# Fitting a nanobody to a YbaK domain

A site that mixes greasy leucines, charged lysines and exposed backbone poses a chemical problem: a binder must cover the hydrocarbon without leaving polar groups stranded. The target here is a YbaK/aminoacyl-tRNA synthetase-associated domain-containing protein from a Candidatus Woesearchaeota archaeon. All structures and outcomes below are computer predictions, with no laboratory measurement behind them.

Target: MTVHDDIIAVLDREGVDYTLLEHDHVHTSNDAAKVRGTKLEEAAKALVLEAKNDGERFVFMCVVNGHRRVDLKKVKLLIGTKNASLAHPDTVFERTGCKVGTVPPFPALLGLKGYADEAILEQEHVVFSAASHYKSVRMRSEDWLRVSGCTLAAIGKN

Starting nanobody: QVQLVESGGGLVQAGGSLRLSCAASGSGFRIDNMGWYRQAPGKQRDFLAVILYDGSTNYADSVKGRFTISRDNAKNTAYLQMNSLKVEDTAVYYCAAVVSRPVLLIYWGQGTQVTVSS

The predicted pose of the binder on its target:
Amino acid sequence: MTVHDDIIAVLDREGVDYTLLEHDHVHTSNDAAKVRGTKLEEAAKALVLEAKNDGERFVFMCVVNGHRRVDLKKVKLLIGTKNASLAHPDTVFERTGCKVGTVPPFPALLGLKGYADEAILEQEHVVFSAASHYKSVRMRSEDWLRVSGCTLAAIGKN
Amino acid sequence: QVQLVESGGGLVQAGGSLRLSCAASGSGFRIDNMGWYRQAPGKQRDFLAVILYDGSTNYADSVKGRFTISRDNAKNTAYLQMNSLKVEDTAVYYCAAVVSRPVLLIYWGQGTQVTVSS
Repeated sequence: MTVHDDIIAVLDREGVDYTLLEHDHVHTSNDAAKVRGTKLEEAAKALVLEAKNDGERFVFMCVVNGHRRVDLKKVKLLIGTKNASLAHPDTVFERTGCKVGTVPPFPALLGLKGYADEAILEQEHVVFSAASHYKSVRMRSEDWLRVSGCTLAAIGKN
Repeated sequence: QVQLVESGGGLVQAGGSLRLSCAASGSGFRIDNMGWYRQAPGKQRDFLAVILYDGSTNYADSVKGRFTISRDNAKNTAYLQMNSLKVEDTAVYYCAAVVSRPVLLIYWGQGTQVTVSS
């Protein structure tokens, strides 16, 4: 079972409406909107972060809309850590089985704690990578939040 | 609604000390992590310190050893003890707090000016 197959199984089991989009290779989140034919604002960017406190590393996911960015200053407060950064690509692959750029915003499925920017619900729909440079899912944002395992949090900035 | 009120700012000579307080007021909320930030003119707001509900702390390297964050959970108040102050510490100091109800929200105080003179 691939991560892609696991995502589809979760969506089917939960009975949510979704559209599977197949498209040319997506390289960046800005390119994704053009390639997918969707709005940048509807993108749900799954960013894998790590924090290191006294040699202990923990890895977690932050999800923000395509037109927004993760605010690391806010993340430090929320997590209670002195530092936080994007995880190295090797760590991303080790923890998710996905290459950077293909990580789906399903932290519970991937065994990660996950936070979604509260602004993500301002969009009626979200579009995200389905663990592939060539496949994406579009679905209602409220349904996505319910099945993804994210906690809403004030993590974003413009 | 939670309100954060900072106090204790002001003018101090280099080498001196100040203690900032941040009282969170409101009803029906649990205050989770609390933190201190500062913003010097023309610069971005920088993280200084965070204290968790259980008393665990983390500090930015720039202030470790000189600043101490503490809290009184019964009063929903965080403190920042600032020792060995330098002119470079001159900034507006902001308190921030995480409120843990179905959504994790961050609330900010209005800021208090700290000016360190040589």

Numbering runs sequentially along each chain rather than following an antibody scheme. The nanobody, which is the first lead, uses its framework and CDR loops to cover a target helix (Leu72 to Ile79), the following loop and a nearby strand (Thr151 to Ala153). All mutations are in the nanobody.

## Round 1

Problem: What does Leu104Tyr do in CDR3?

Solution: The predicted effect is positive, and this becomes the current lead. Like leucine, tyrosine rests against target Leu78, Thr151 and Ala153 and makes backbone hydrogen bonds with Leu152 and Ala154, though contact with Tyr115 is lost. Elsewhere, nanobody Tyr37 settles against target Lys73, while nanobody Ile106 leaves target Leu78. The broad ring may cover this patch better.

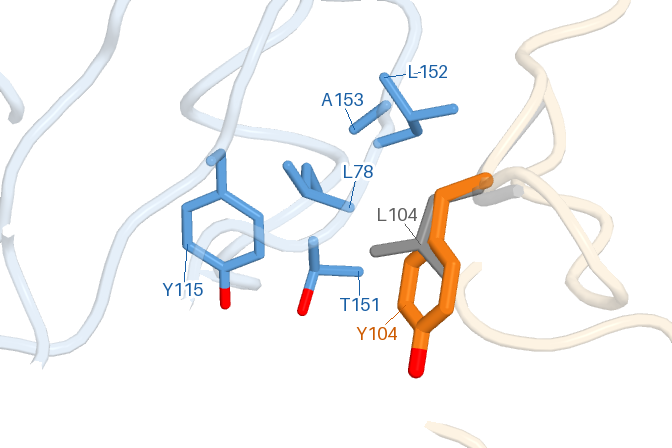
Leu104Tyr near target Leu78, Tyr115 and Thr151 to Ala153, with the old side chain gray, the new one orange and target residues blue. Here and below, any dashes link polar atoms that lie close in one sampled model; the text counts only contacts that most of the models share.

## Round 2

Problem: How does Val98Trp fare in CDR3?

Solution: Its predicted effect is strongly negative, with no reliable binding arrangement. Valine nestles against target Leu77 and Leu78, where the much larger indole probably lacks room. The current lead stands.

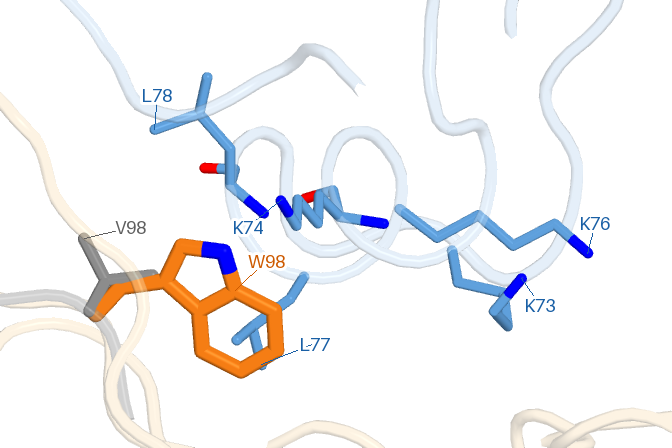
Val98Trp overlaid on the earlier pose, near target Lys73, Leu77 and Leu78.

## Round 3

Problem: What follows from Leu52Pro in CDR2?

Solution: A large negative effect is predicted, and the mutation is dropped. Leucine touches target Gly80, whereas the proline variant cannot be placed confidently. Proline restricts the backbone and removes an amide hydrogen, so it may distort CDR2.

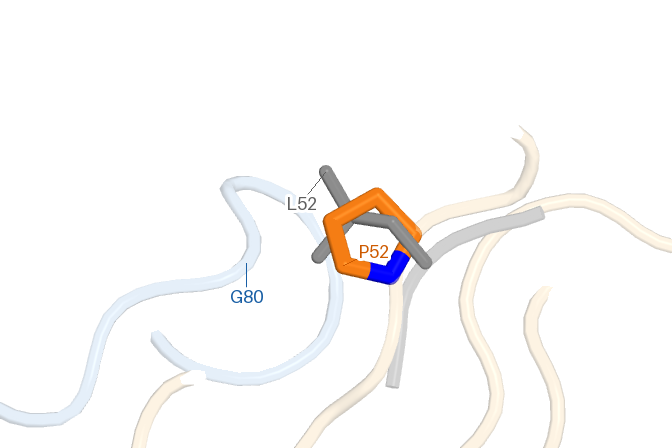
Leu52Pro beside target Gly80.

## Round 4

Problem: How does the design respond to Tyr59Arg in CDR2?

Solution: The predicted effect is positive, so Arg59 joins the current lead. Both side chains only graze target Lys82, and the contacts do not explain the gain.

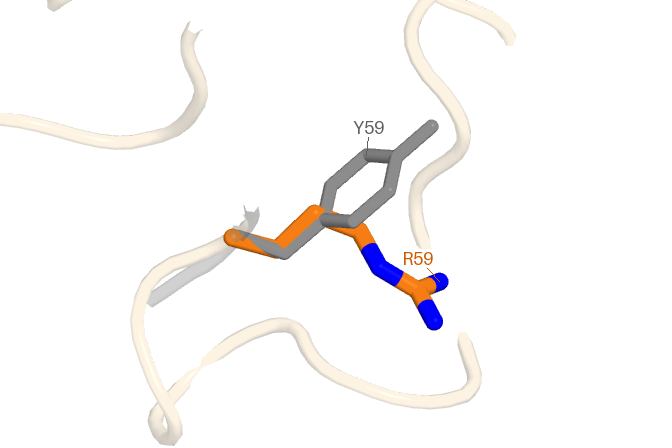
Tyr59Arg, with no target residue close enough to draw.

## Round 5

Problem: What happens with Leu52Lys in CDR2?

Solution: The predicted effect is neutral, and leucine stays. Lysine touches target Gly80 just as leucine does, perhaps through its hydrocarbon stem while the charge remains in water.

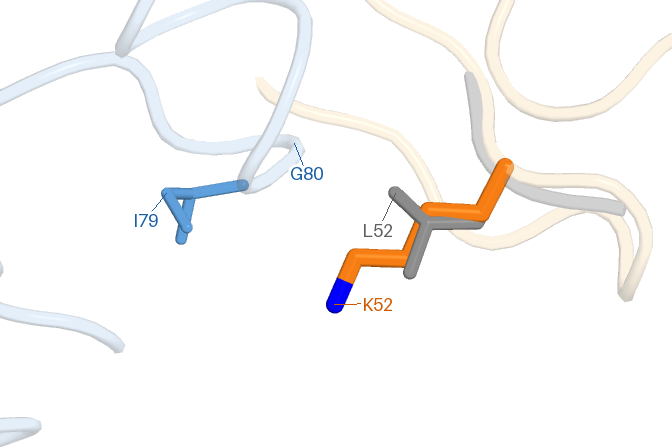
Leu52Lys near target Ile79 and Gly80.

## Round 6

Problem: What comes of combining Ile31Val, Leu52Lys and Val103Ile, one in each CDR?

Solution: Together they have a negligible predicted effect and are not adopted. Neither residue at 31 steadily touches the target, position 52 still meets target Gly80, and position 103 still meets target Leu152. Unchanged contacts fit the unchanged outcome.

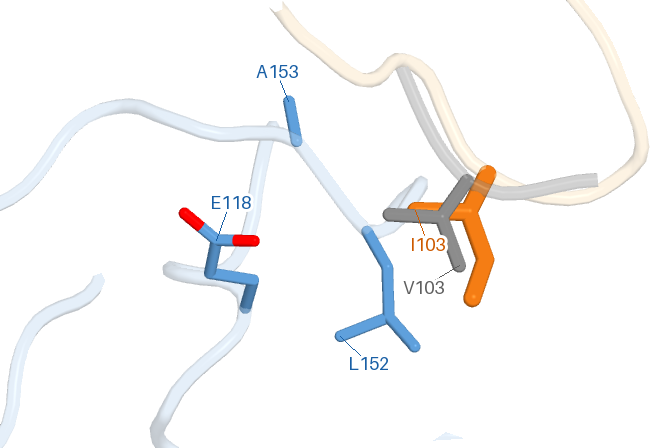
Val103Ile near target Glu118, Leu152 and Ala153.

## Round 7

Problem: How do Asn33Ala and Met34Lys in CDR1 fare alongside Leu52Phe?

Solution: The prediction is sharply negative, with no dependable pose, and the current lead remains. Alanine cannot reproduce the hydrogen bonds from Asn33 to the backbone of target Leu77 and Leu78. Met34 only brushes target Leu77 but typically points into the nanobody core, where a charge is costly. Phenylalanine adds bulk near target Gly80. Any of these could contribute.

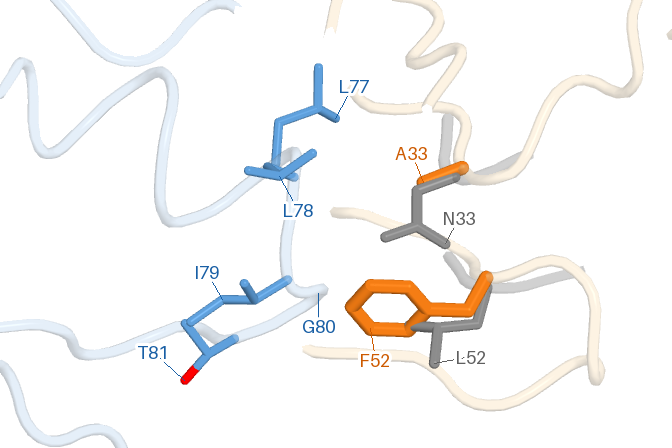
Leu52Phe and Asn33Ala overlaid on the earlier pose, near target Leu77 to Thr81.

## Round 8

Problem: What do Asn33Tyr, Leu52Asp and Asn58Lys do across CDR1 and CDR2?

Solution: Their predicted effect is heavily negative, and they are discarded. No trustworthy complex emerges. Besides replacing Asn33 and putting a charge near target Gly80, the set removes Asn58, which hydrogen-bonds to the Gly80 backbone and lies against target Thr81 and Lys82. A lysine there might repel Lys82, though no single cause is isolated.

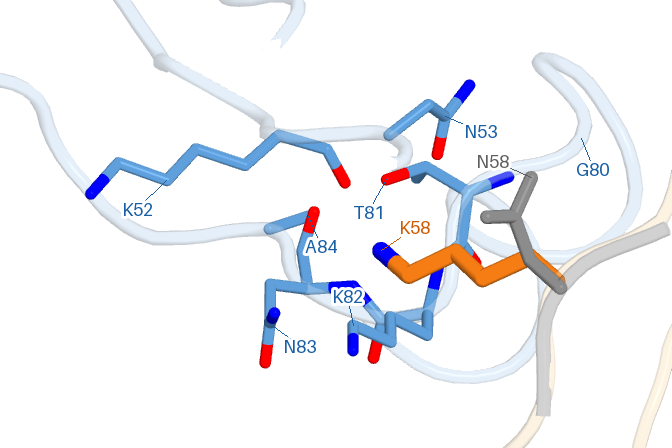
Asn58Lys overlaid on the earlier pose, near target Asn53, Gly80, Thr81 and Lys82.

## Round 9

Problem: What is the result of Gly35Asp in CDR1?

Solution: The predicted effect is strongly negative, so glycine stays. Gly35 lies just within reach of target Leu77, and with aspartate the pose becomes uncertain. A carboxylate there would probably be crowded and cut off from water.

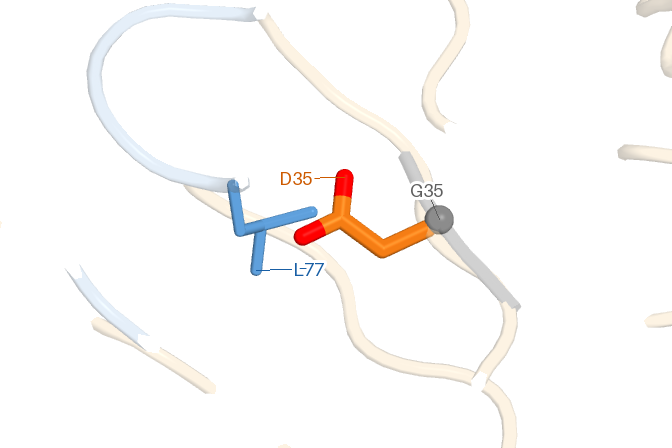
Gly35Asp overlaid on the earlier pose, beside target Leu77.

## Round 10

Problem: How does Leu52Thr compare in CDR2?

Solution: Little changes in the prediction, and the current lead is kept. The shorter threonine loses steady contact with target Gly80, suggesting that leucine's contact contributes little.

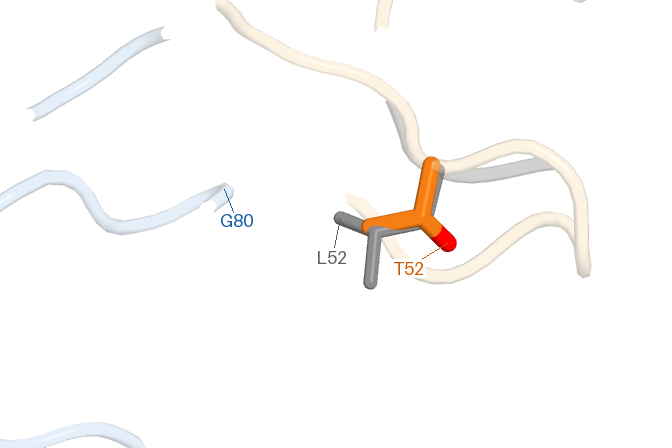
Leu52Thr near target Gly80.

## Round 11

Problem: What does Pro102Gly bring to CDR3?

Solution: A positive effect is predicted, and Gly102 is carried forward. Neither residue has a lasting target contact. Glycine may let the loop relax, but the contacts themselves offer no explanation.

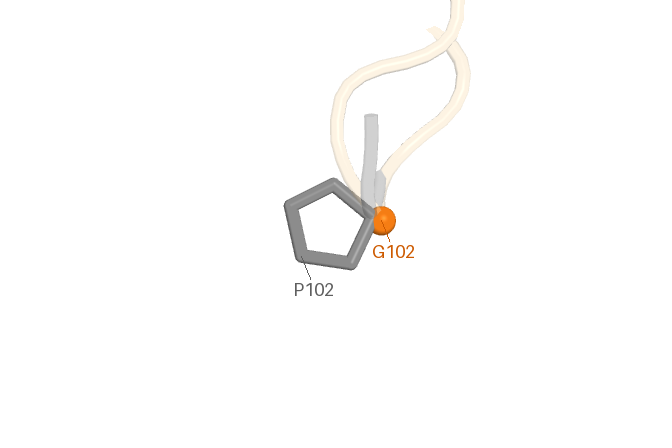
Pro102Gly, with no target residue near enough to show.

## Round 12

Problem: How does Gly28Ser in CDR1 combine with Ser100Asn and Val103Ile in CDR3?

Solution: The predicted effect is positive, and all three enter the current lead. Positions 28 and 100 have no steady target contact before or after, and isoleucine meets target Leu152 as valine does. The source of the gain is unclear, especially as Val103Ile also belongs to the neutral set in round 6.

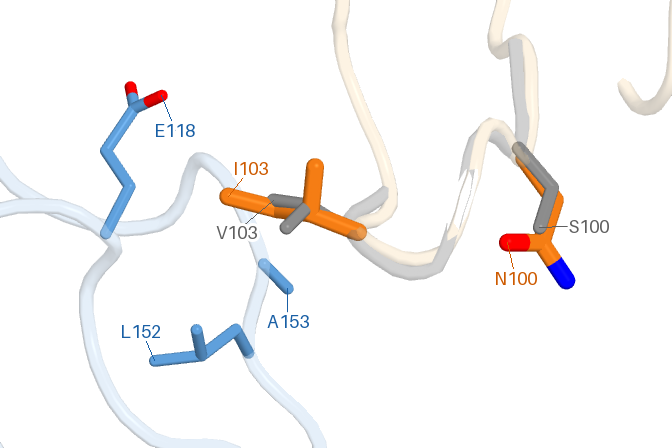
Val103Ile and Ser100Asn, with target Glu118, Leu152 and Ala153.

## Round 13

Problem: What happens with Asn33Thr, Arg59Lys and Tyr104Lys, spread over the CDRs?

Solution: The combination has a large negative predicted effect and is set aside. No convincing pose remains. Threonine may be too short to make Asn33's hydrogen bonds, and Lys104 trades a ring for a charge beside target Leu78 and Ala153. Arg59Lys, at the fringe near target Lys82, seems milder, but the effects cannot be separated.

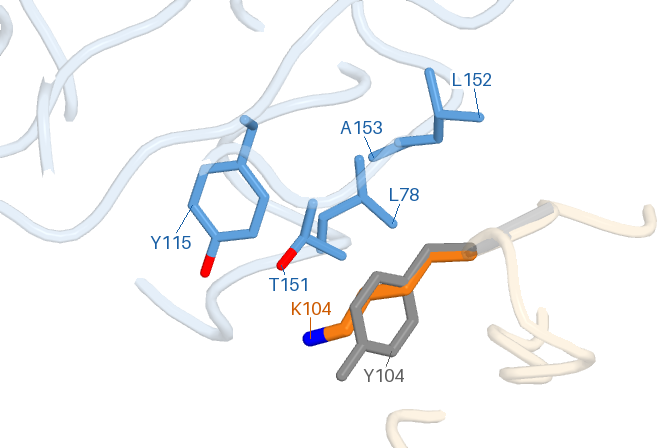
Tyr104Lys near target Leu78, Tyr115 and Thr151 to Ala153.

## Round 14

Problem: How do Asn33Leu, Gly35Val and Asn58Ser fare in CDR1 and CDR2?

Solution: The predicted effect is steeply negative, leaving the current lead in place. The nanobody docks differently: Leu33 meets target Leu152, Val35 has no steady contact, and Ser58 hydrogen-bonds to target Arg68. Losing both asparagines' bonds to the target backbone may release the original pose, and valine's bulk could contribute.

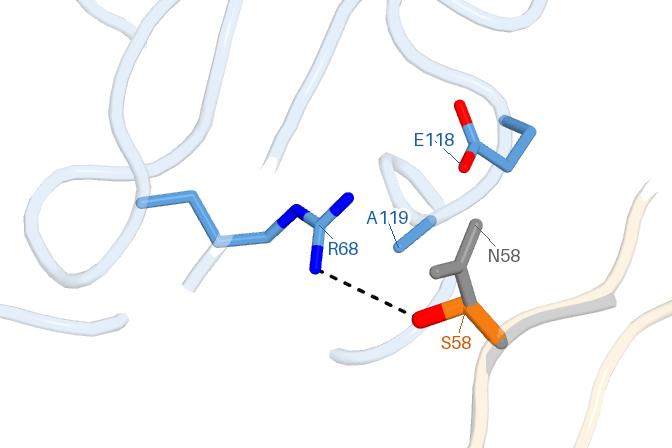
Asn58Ser with the old binder overlaid on the new pose, near target Arg68, Glu118 and Ala119.

## Round 15

Problem: What follows from Ile31Val in CDR1 with Leu52Ser and Tyr53Arg in CDR2?

Solution: The predicted effect is positive, and all three are kept. None of the new residues steadily touches the target, so position 52 gives up target Gly80. Nanobody Tyr37 and Ala96 gain contact with target Leu77, and nanobody Ile103 with target Ala153, while nanobody Ile106 leaves target Leu77 and Ala154. The interface may settle differently, but no single mutation earns the credit.

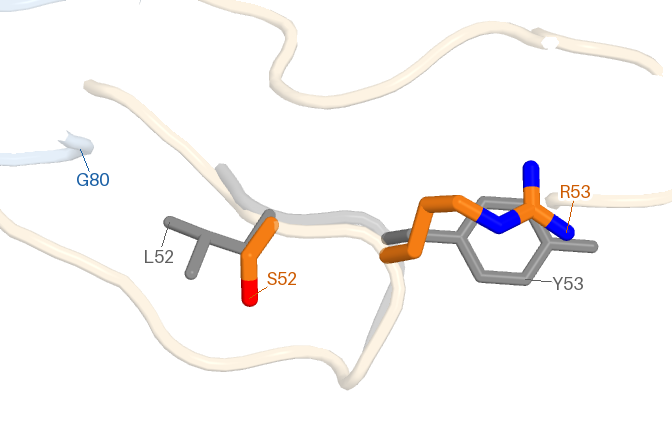
Leu52Ser and Tyr53Arg, with target Gly80.

## The resulting design

The best design overall comes from round 15, with a confidently modelled interface and a large predicted improvement over the start. It carries Gly28Ser, Ile31Val, Leu52Ser, Tyr53Arg, Tyr59Arg, Ser100Asn, Pro102Gly, Val103Ile and Leu104Tyr.

Final nanobody: QVQLVESGGGLVQAGGSLRLSCAASGSSFRVDNMGWYRQAPGKQRDFLAVISRDGSTNRADSVKGRFTISRDNAKNTAYLQMNSLKVEDTAVYYCAAVVNRGIYLIYWGQGTQVTVSS

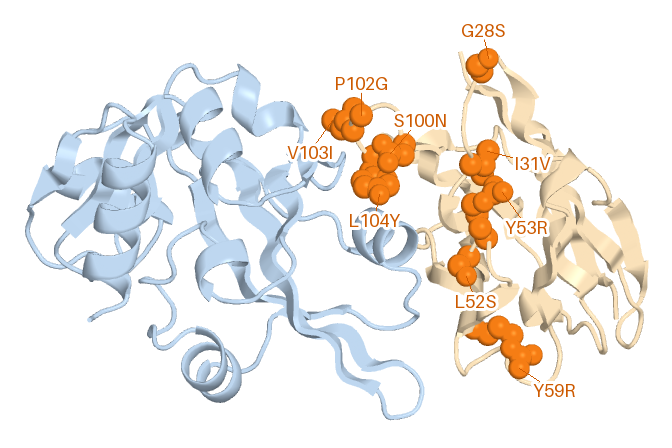
The final complex, with the target pale blue, the nanobody pale orange and side chains that differ from the start as orange spheres.

## What this target wants

The predictions favor a close, hydrophobic fit around target Leu77 and Leu78, supplied by nanobody Tyr37, Val50, Ala96, Val98 and Trp108. They favor tyrosine over leucine at nanobody position 104, whose backbone bonds to target Leu152 and Ala154, with valine or isoleucine at 103.

Nanobody Asn33 and Asn58 provide amides that bond to the target backbone. Every variant replacing either fares far worse in the predictions, although always alongside other mutations. Nanobody Phe47 and Asp61 meet target Lys82 through packing and a salt bridge, but neither is tested.

At the margins, the predictions favor Arg59 and Gly102 and tolerate leucine, lysine or threonine at 52, with serine in the final design. They disfavor proline at 52, tryptophan's bulk at 98 and aspartate's charge at 35.